User: What surface does this nanobody cover on its target, a SpaA-like prealbumin fold domain-containing protein from a Saprospiraceae bacterium?

Target: MDKSSALIAVLLALLPSACQREELPSLPTEPPATYSTISVMVRLCDFSEDPFCEATTPIAGANVRIFASEKDLQFGEPVLFQKTTGGDGNARFDQLEGGRYYYLETQASQGIQASIESTPNNGIAYHEVLYFE

Starting nanobody: QVQLVESGGGLVQAGGSLRLSCAASGSISNILIEGWYRQAPGKQRELVATILSTGSTKYADSVKGRFTISRDNAKNTVYLQMNSLKPEDTAVYYCRHILHGGGIYIHYWGQGTQVTVSS

Computed backbone of the complex, before any changes:
């Protein structure tokens, strides 16, 4: 069983009706060309001892993939951007379209997680992904 | 598709109050953690308040005693009551849900609501 496929299928089970006709509502309408950044921080939380995740540690080497839609994430392609987190647990994605949603998949030795982020029209969205132990 | 939508932001004078709401656009279950974060211009997104599925809460030191996070399970809505607002509370406020089901975690971030506190 492919770990990626099985985990993506679980994402479908957690979402509302598969019959939805619309993508997420668009953010404010298109201003002049704008570009934004998503700064992804992948961190480990010892939830049993630190349920508020106050003292997390970085996860290096996590593979972060960004998709344009939920369907693309579920299918696993097309991938818009892909980077691996550095020693600080961070991966920075510049030159993204502002004012829209992006769908992220993070893969580390601890497993695969999904997340959704909206970009500002200009600026940086600081996007934390927590792994729990 | 689930989407988190924040509301209740706006312009308010120092010392005033606002109540933020975070509602899901669809049904969600298996909520583990819900929280409010904020991001001021030029700064990183920081935690403001967290509420666990157990009902336990935690607050950033800068807001303790002034802000209260609460949850209405029937409406699947999380609130942030902000009292005694200060100019340094000015930021875009984001809600976040972390769900756990089927061996996977899903992180939802809302699109944010602007809170501006004038001196």
């Amino acid at each position: 069983m492919d770990k990626s496929s099985a985990l993506i299928a679980v994402l479908l089970a957690l979402l509302p009706s598969a019959c939805q006709r619309e993508e997420l509502p668009s953010l404010p309408t298109e201003p002049p060309a704008t570009y934004s950044t998503i700064s992804v921080m992948v961190r480990l939380c010892d939830f049993s001892e630190d349920p508020f995740c106050e003292a997390t540690t970085p996860i290096a080497g996590a593979n972060v993939r960004i998709f344009a839609s939920e369907k693309d994430l579920q299918f696993g392609e097309p991938v818009l951007f892909q980077k691996t987190t550095g020693g600080d647990g961070n991966a920075r994605f510049d030159q993204l379209e502002g004012g829209r949603y992006y769908y992220l998949e993070t893969q580390a030795s601890q497993g695969i997680q999904a997340s959704i982020e909206s970009t500002p029209n200009n600026g940086i969205a600081y996007h934390e992904v927590l792994y729990f132990e | 598709q689930v989407q988190l939508v924040e509301s209740g932001g706006g312009l308010v004078q120092a010392g005033g109050s606002l109540r933020l709401s975070c509602a899901a656009s669809g049904s969600i279950s298996n909520i583990l953690i819900e929280g409010w974060y904020r991001q001021a211009p030029g700064k990183q997104r920081e935690l403001v308040a967290t509420i666990l599925s157990t009902g336990s809460t935690k607050y950033a030191d800068s807001v303790k005693g002034r802000f209260t996070i609460s949850r209405d399970n029937a409406k699947n809505t999380v609130y942030l009551q902000m009292n005694s607002l200060k100019p340094e509370d000015t930021a875009v406020y984001y809600c976040r849900h972390i769900l756990h089901g089927g061996g996977i975690y899903i992180h939802y971030w809302g699109q944010g609501t602007q809170v501006t506190v004038s001196s």

Advisor: It covers target strands around Gln113 to Glu117 and Ile124 to Phe132, plus a loop region carrying Phe47, Pro51, Phe52 and Glu54. The binder's CDR3 and framework lie against the strands, CDR1 meets Phe47 and Phe132, and CDR2 sits over Phe52. Numbering is sequential along each chain, with no antibody scheme. The structures are predicted, and every binding outcome is inferred from them, not measured.

User: With the starting nanobody as the baseline, what does S56L do?

Advisor: Ser56 in CDR2 only grazes the target's Phe52. The predicted effect is negative, so the baseline stays. The mutant has no reliable placement on the target, leaving its contacts unknown. Leucine could suit an aromatic neighbor, but hydrophobicity alone appears insufficient here.

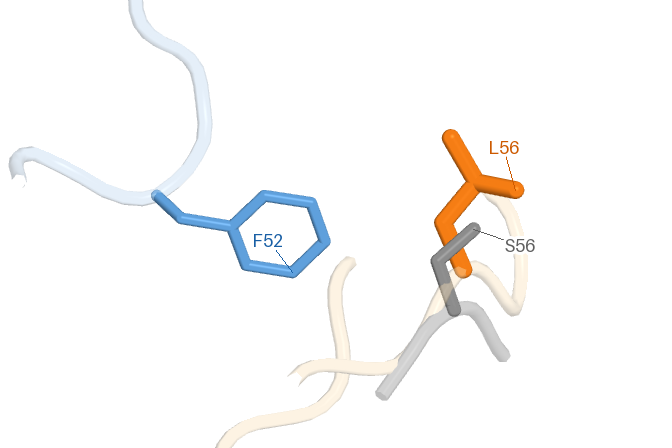
S56L is shown beside target Phe52, with the old side chain gray, the new one orange and the target residue blue. Each close-up shows one of several predicted models, with close polar atoms joined by dashes; some don't hold up in repeat predictions, and the text doesn't count them.

User: What about S56P/G101S?

Advisor: Ser56 again starts at the edge of target Phe52, while Gly101 in CDR3 brushes target Val10 and Leu14. The modelled interface improves, and this mutant becomes the baseline. Pro56 rests against Phe52, whereas Ser101 has no consistent target contact. Proline may offer a compact surface to the aromatic ring while stiffening CDR2, but neither substitution can be credited alone.

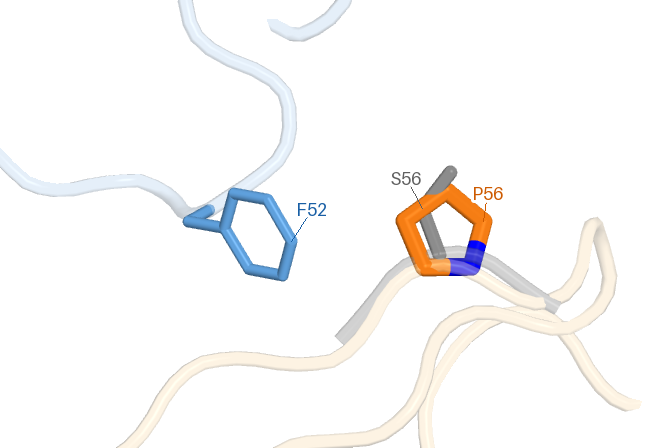
S56P is shown with target Phe52.

User: How does Y108F compare with that baseline?

Advisor: Tyr108 in CDR3 lies against the target's Ile116. Predicted binding is essentially unchanged. Phe108 keeps the same contact, suggesting that the ring does the packing and the hydroxyl adds little. The baseline retains tyrosine.

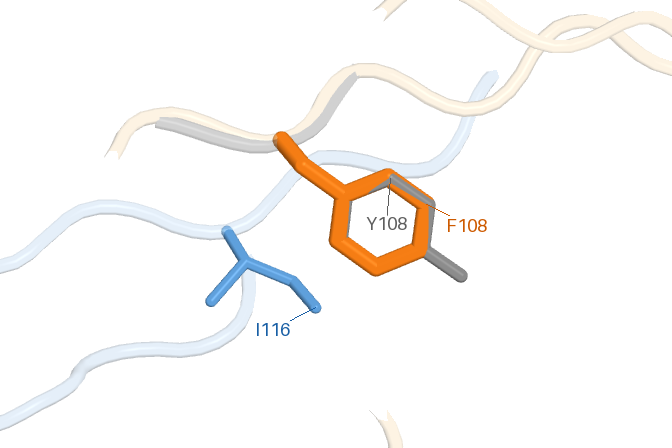
Y108F appears next to target Ile116.

User: What happens with I106V?

Advisor: In the baseline, Ile106 of CDR3 makes only glancing contact with target Ala114 and Ile116. The modelled interface deteriorates sharply, and isoleucine stays. No dependable bound arrangement emerges. Valine is just one carbon smaller, and such light contacts do not explain so large a loss.

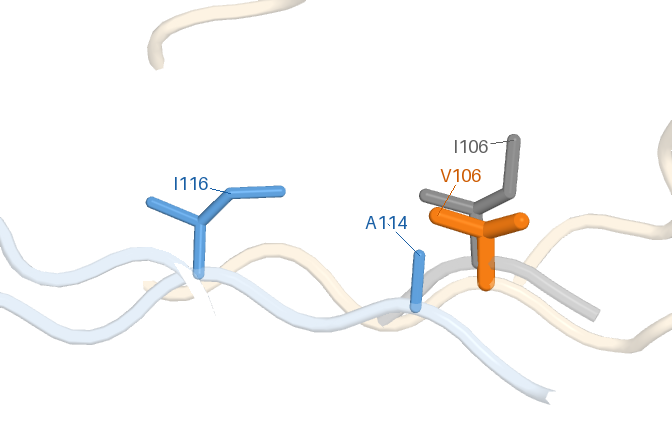
I106V is overlaid on the baseline pose near target Ala114 and Ile116.

User: And P56I/Y105W?

Advisor: The binder's Pro56 sits on target Phe52. Tyr105 in CDR3 leans on target Gln113 and Phe132 and shares a backbone hydrogen bond with Ala114. Predicted binding is greatly reduced, so neither substitution is kept. The mutant's position is uncertain. Tryptophan may be too bulky, or CDR2 may miss proline's constraint; the pair cannot separate these possibilities.

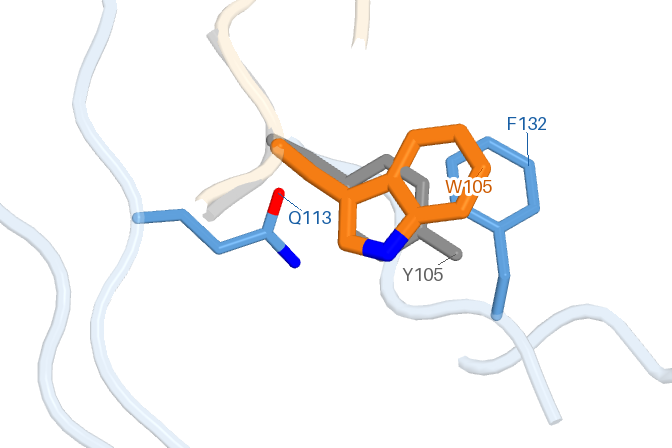
Y105W is laid onto the baseline pose beside target Gln113 and Phe132.

User: What does L52I/I106K do?

Advisor: Leu52 in CDR2 covers target Pro51 and Phe52, and the binder's Ile106 skims target Ala114 and Ile116. The predicted effect is strongly negative, and the baseline stands. There is no trustworthy complex to inspect. Branching closer to the backbone could spoil the fit at 52, while lysine brings a charge near nonpolar side chains. Either could be responsible.

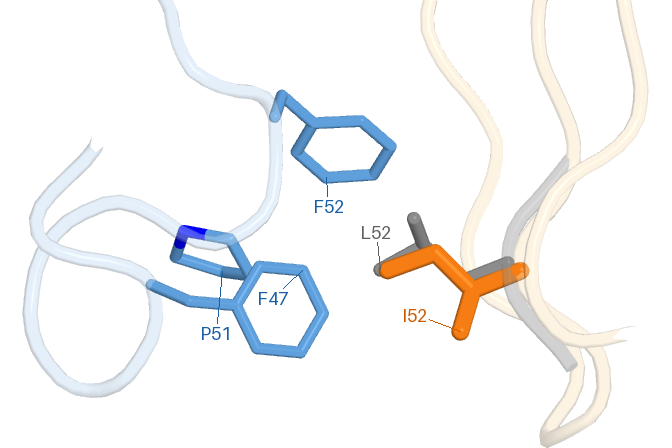
L52I is superimposed on the baseline pose with target Phe47, Pro51 and Phe52.

User: How does I104T fare?

Advisor: Ile104 in CDR3 lightly touches the target's Ile112. Threonine greatly reduces predicted binding and is not adopted. The mutant cannot be placed with confidence. A smaller, more polar side chain might alter the loop's own packing, but the faint target contact does not account for the result.

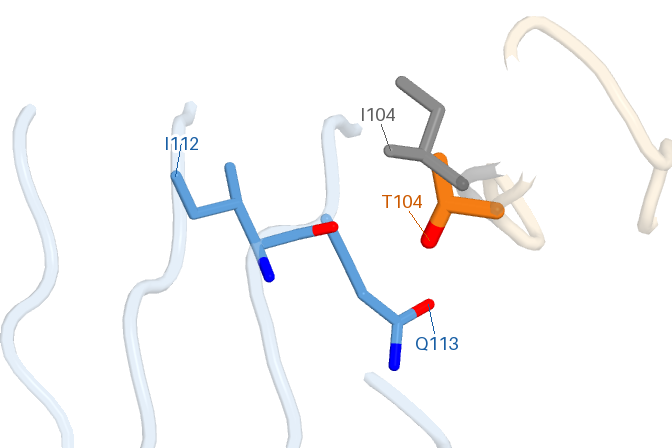
I104T is overlaid on the baseline pose near target Ile112 and Gln113.

User: What about K58S/H107F?

Advisor: Lys58 in CDR2 lies along target Phe52 and forms a salt bridge with Glu54. His107 in CDR3 pairs its backbone with target Ala114 and Ile116, nestles against Ser115, Val129 and Leu130, and hydrogen-bonds to Gln113 and the Leu130 backbone.

With both replaced, the modelled interface deteriorates severely, so the baseline holds. The new contacts are unresolved. Serine cannot form the salt bridge, and phenylalanine's ring lacks histidine's hydrogen-bonding nitrogens, so either loss may matter.

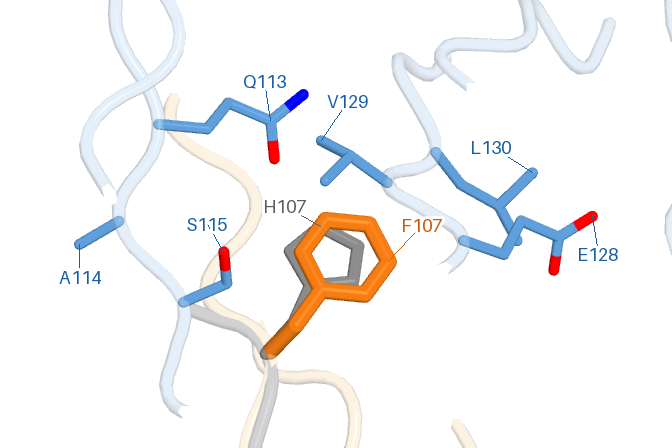
H107F is laid onto the baseline pose among target Gln113, Ala114, Ser115, Glu128, Val129 and Leu130.

User: And T57V/Y105S?

Advisor: Thr57 in CDR2 just reaches target Phe52, while the binder's Tyr105 contacts target Gln113, Phe132 and the Ala114 backbone. The pair has a large negative predicted effect and is dropped. No convincing docked structure results. Losing tyrosine's broad ring is a plausible cause, though valine may contribute.

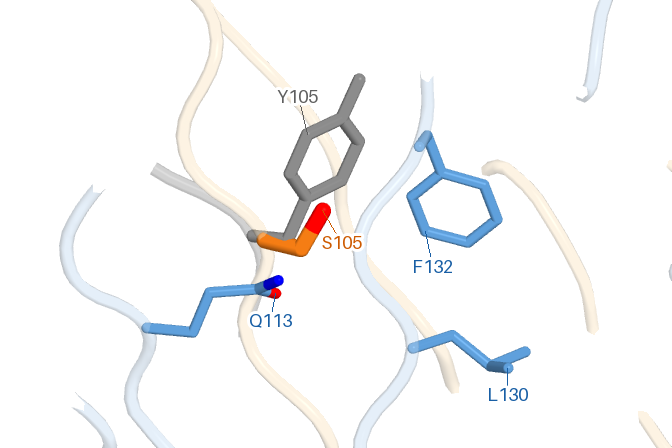
Y105S is superimposed on the baseline pose with target Gln113, Leu130 and Phe132.

User: What comes of I98V?

Advisor: Ile98 in CDR3 presses against the target's Phe132. Predicted binding is much reduced, and Ile98 remains. The mutant's binding geometry is unclear, but the shorter valine may fail to fill the space beside the ring.

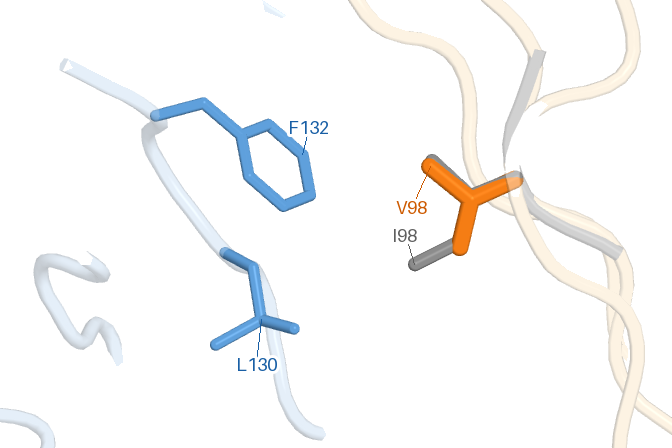
I98V is overlaid on the baseline pose beside target Leu130 and Phe132.

User: How about L32F/H107R?

Advisor: Leu32 in CDR1 touches target Phe47 and Phe132, and the binder's His107 bridges the target strands carrying Ala114 and Leu130. Here the modelled interface deteriorates greatly, and neither substitution carries forward. No reliable placement emerges. Both replacements are larger and may crowd their sites, but their effects cannot be told apart.

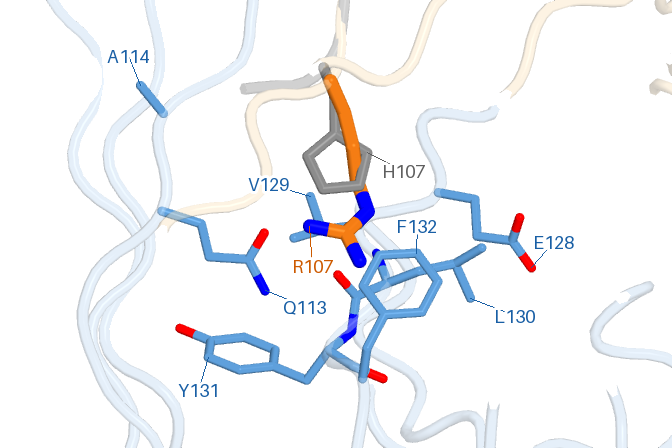
H107R is laid onto the baseline pose among target Gln113, Ala114, Glu128, Val129, Leu130, Tyr131 and Phe132.

User: What does L52T do?

Advisor: The binder's Leu52 rests on target Pro51 and Phe52. The predicted effect is strongly negative, so leucine stays. The complex is too uncertain to assign new contacts. Threonine is shorter and more polar, and probably covers this nonpolar patch poorly.

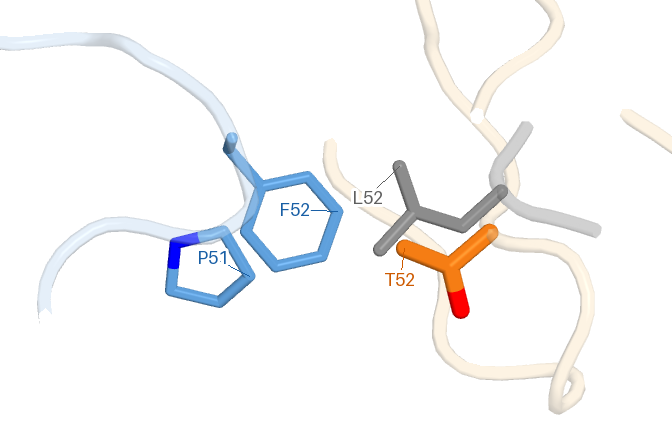
L52T appears with target Pro51 and Phe52.

User: And Y105T?

Advisor: The binder's Tyr105 lies against target Gln113 and Phe132, with its backbone bonded to Ala114. Predicted binding falls steeply, and the baseline is retained. This mutant also lacks a credible bound position. Threonine can still make backbone hydrogen bonds, so the loss may reflect the missing ring. The paired serine and tryptophan mutants are consistent with a preference for tyrosine's particular shape.

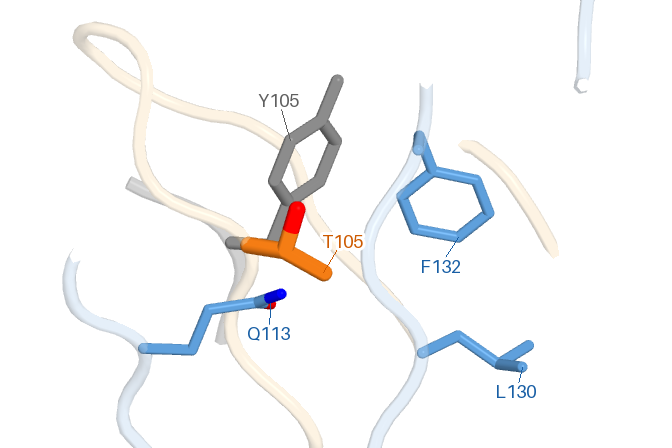
Y105T is superimposed on the baseline pose near target Gln113, Leu130 and Phe132.

User: What happens with L32I?

Advisor: Leu32 in CDR1 contacts both Phe47 and Phe132 of the target. The modelled interface improves greatly, making this mutant the baseline. Ile32 keeps the Phe132 contact but loses Phe47. Elsewhere, the binder's Arg96 gains packing against its salt-bridge partner, target Glu128. Isoleucine's different branching may let the nanobody settle better, though these contacts do not fully explain the size of the gain.

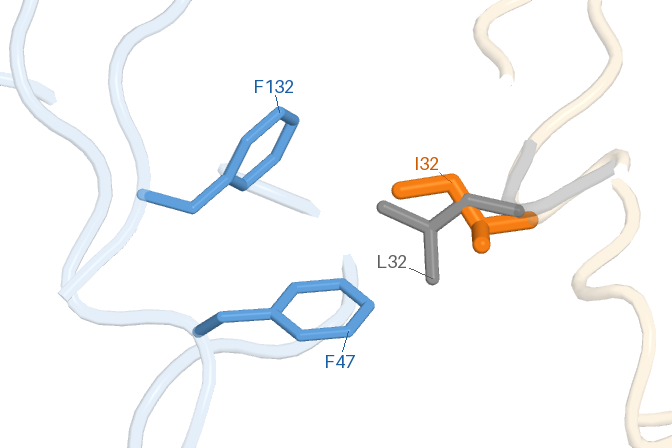
L32I is shown with target Phe47 and Phe132.

User: How does L52G/P56I fare?

Advisor: The binder's Leu52 meets target Pro51 and Phe52, and its Pro56 also lies against Phe52. Predicted binding is sharply reduced, so both substitutions are discarded. No well-defined complex emerges. Glycine removes a packing side chain, and both changes could loosen CDR2, but their shares are unknown.

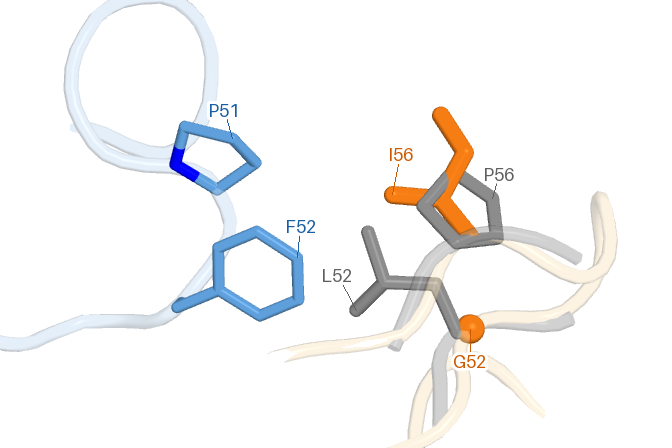
L52G/P56I appears beside target Pro51 and Phe52.

User: Which design is best overall?

Advisor: It is L32I/S56P/G101S, whose predicted binding is greatly improved over the start. Confidence in its modelled interface is moderate.

Final nanobody: QVQLVESGGGLVQAGGSLRLSCAASGSISNIIIEGWYRQAPGKQRELVATILSTGPTKYADSVKGRFTISRDNAKNTVYLQMNSLKPEDTAVYYCRHILHSGGIYIHYWGQGTQVTVSS

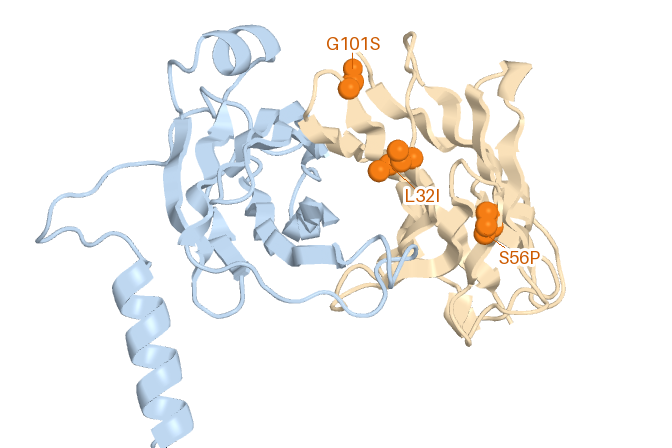
The whole final complex shows the target in pale blue and the binder in pale orange, with the L32I/S56P/G101S side chains as orange spheres.

User: What does this target want from a binder?

Advisor: The predictions favor closely fitted nonpolar side chains around the target's phenylalanines. Phe132 is met by the binder's Ile32, Ile33, Ile98 and Tyr105. Phe52 is met by the binder's Thr50, Leu52, Lys58 and Pro56, although proline's benefit appears only together with Ser101.

Along the target strands, the favored design pairs backbones through binder residues 105, 107 and 109, with a compact, hydrogen-bonding histidine at 107. Either tyrosine or phenylalanine serves at 108. Positive binder residues Arg45, Lys58 and Arg96 match target Glu117, Glu54 and Glu128, respectively, though no mutant isolates those salt bridges.

The predictions disfavor leucine at binder position 56, threonine at 52, 104 or 105, and shortening Ile98 or Ile106 to valine. Replacing His107 also looks risky, on evidence from paired substitutions only. Side-chain shape appears to matter alongside hydrophobicity, even at CDR3 positions that hardly reach the target.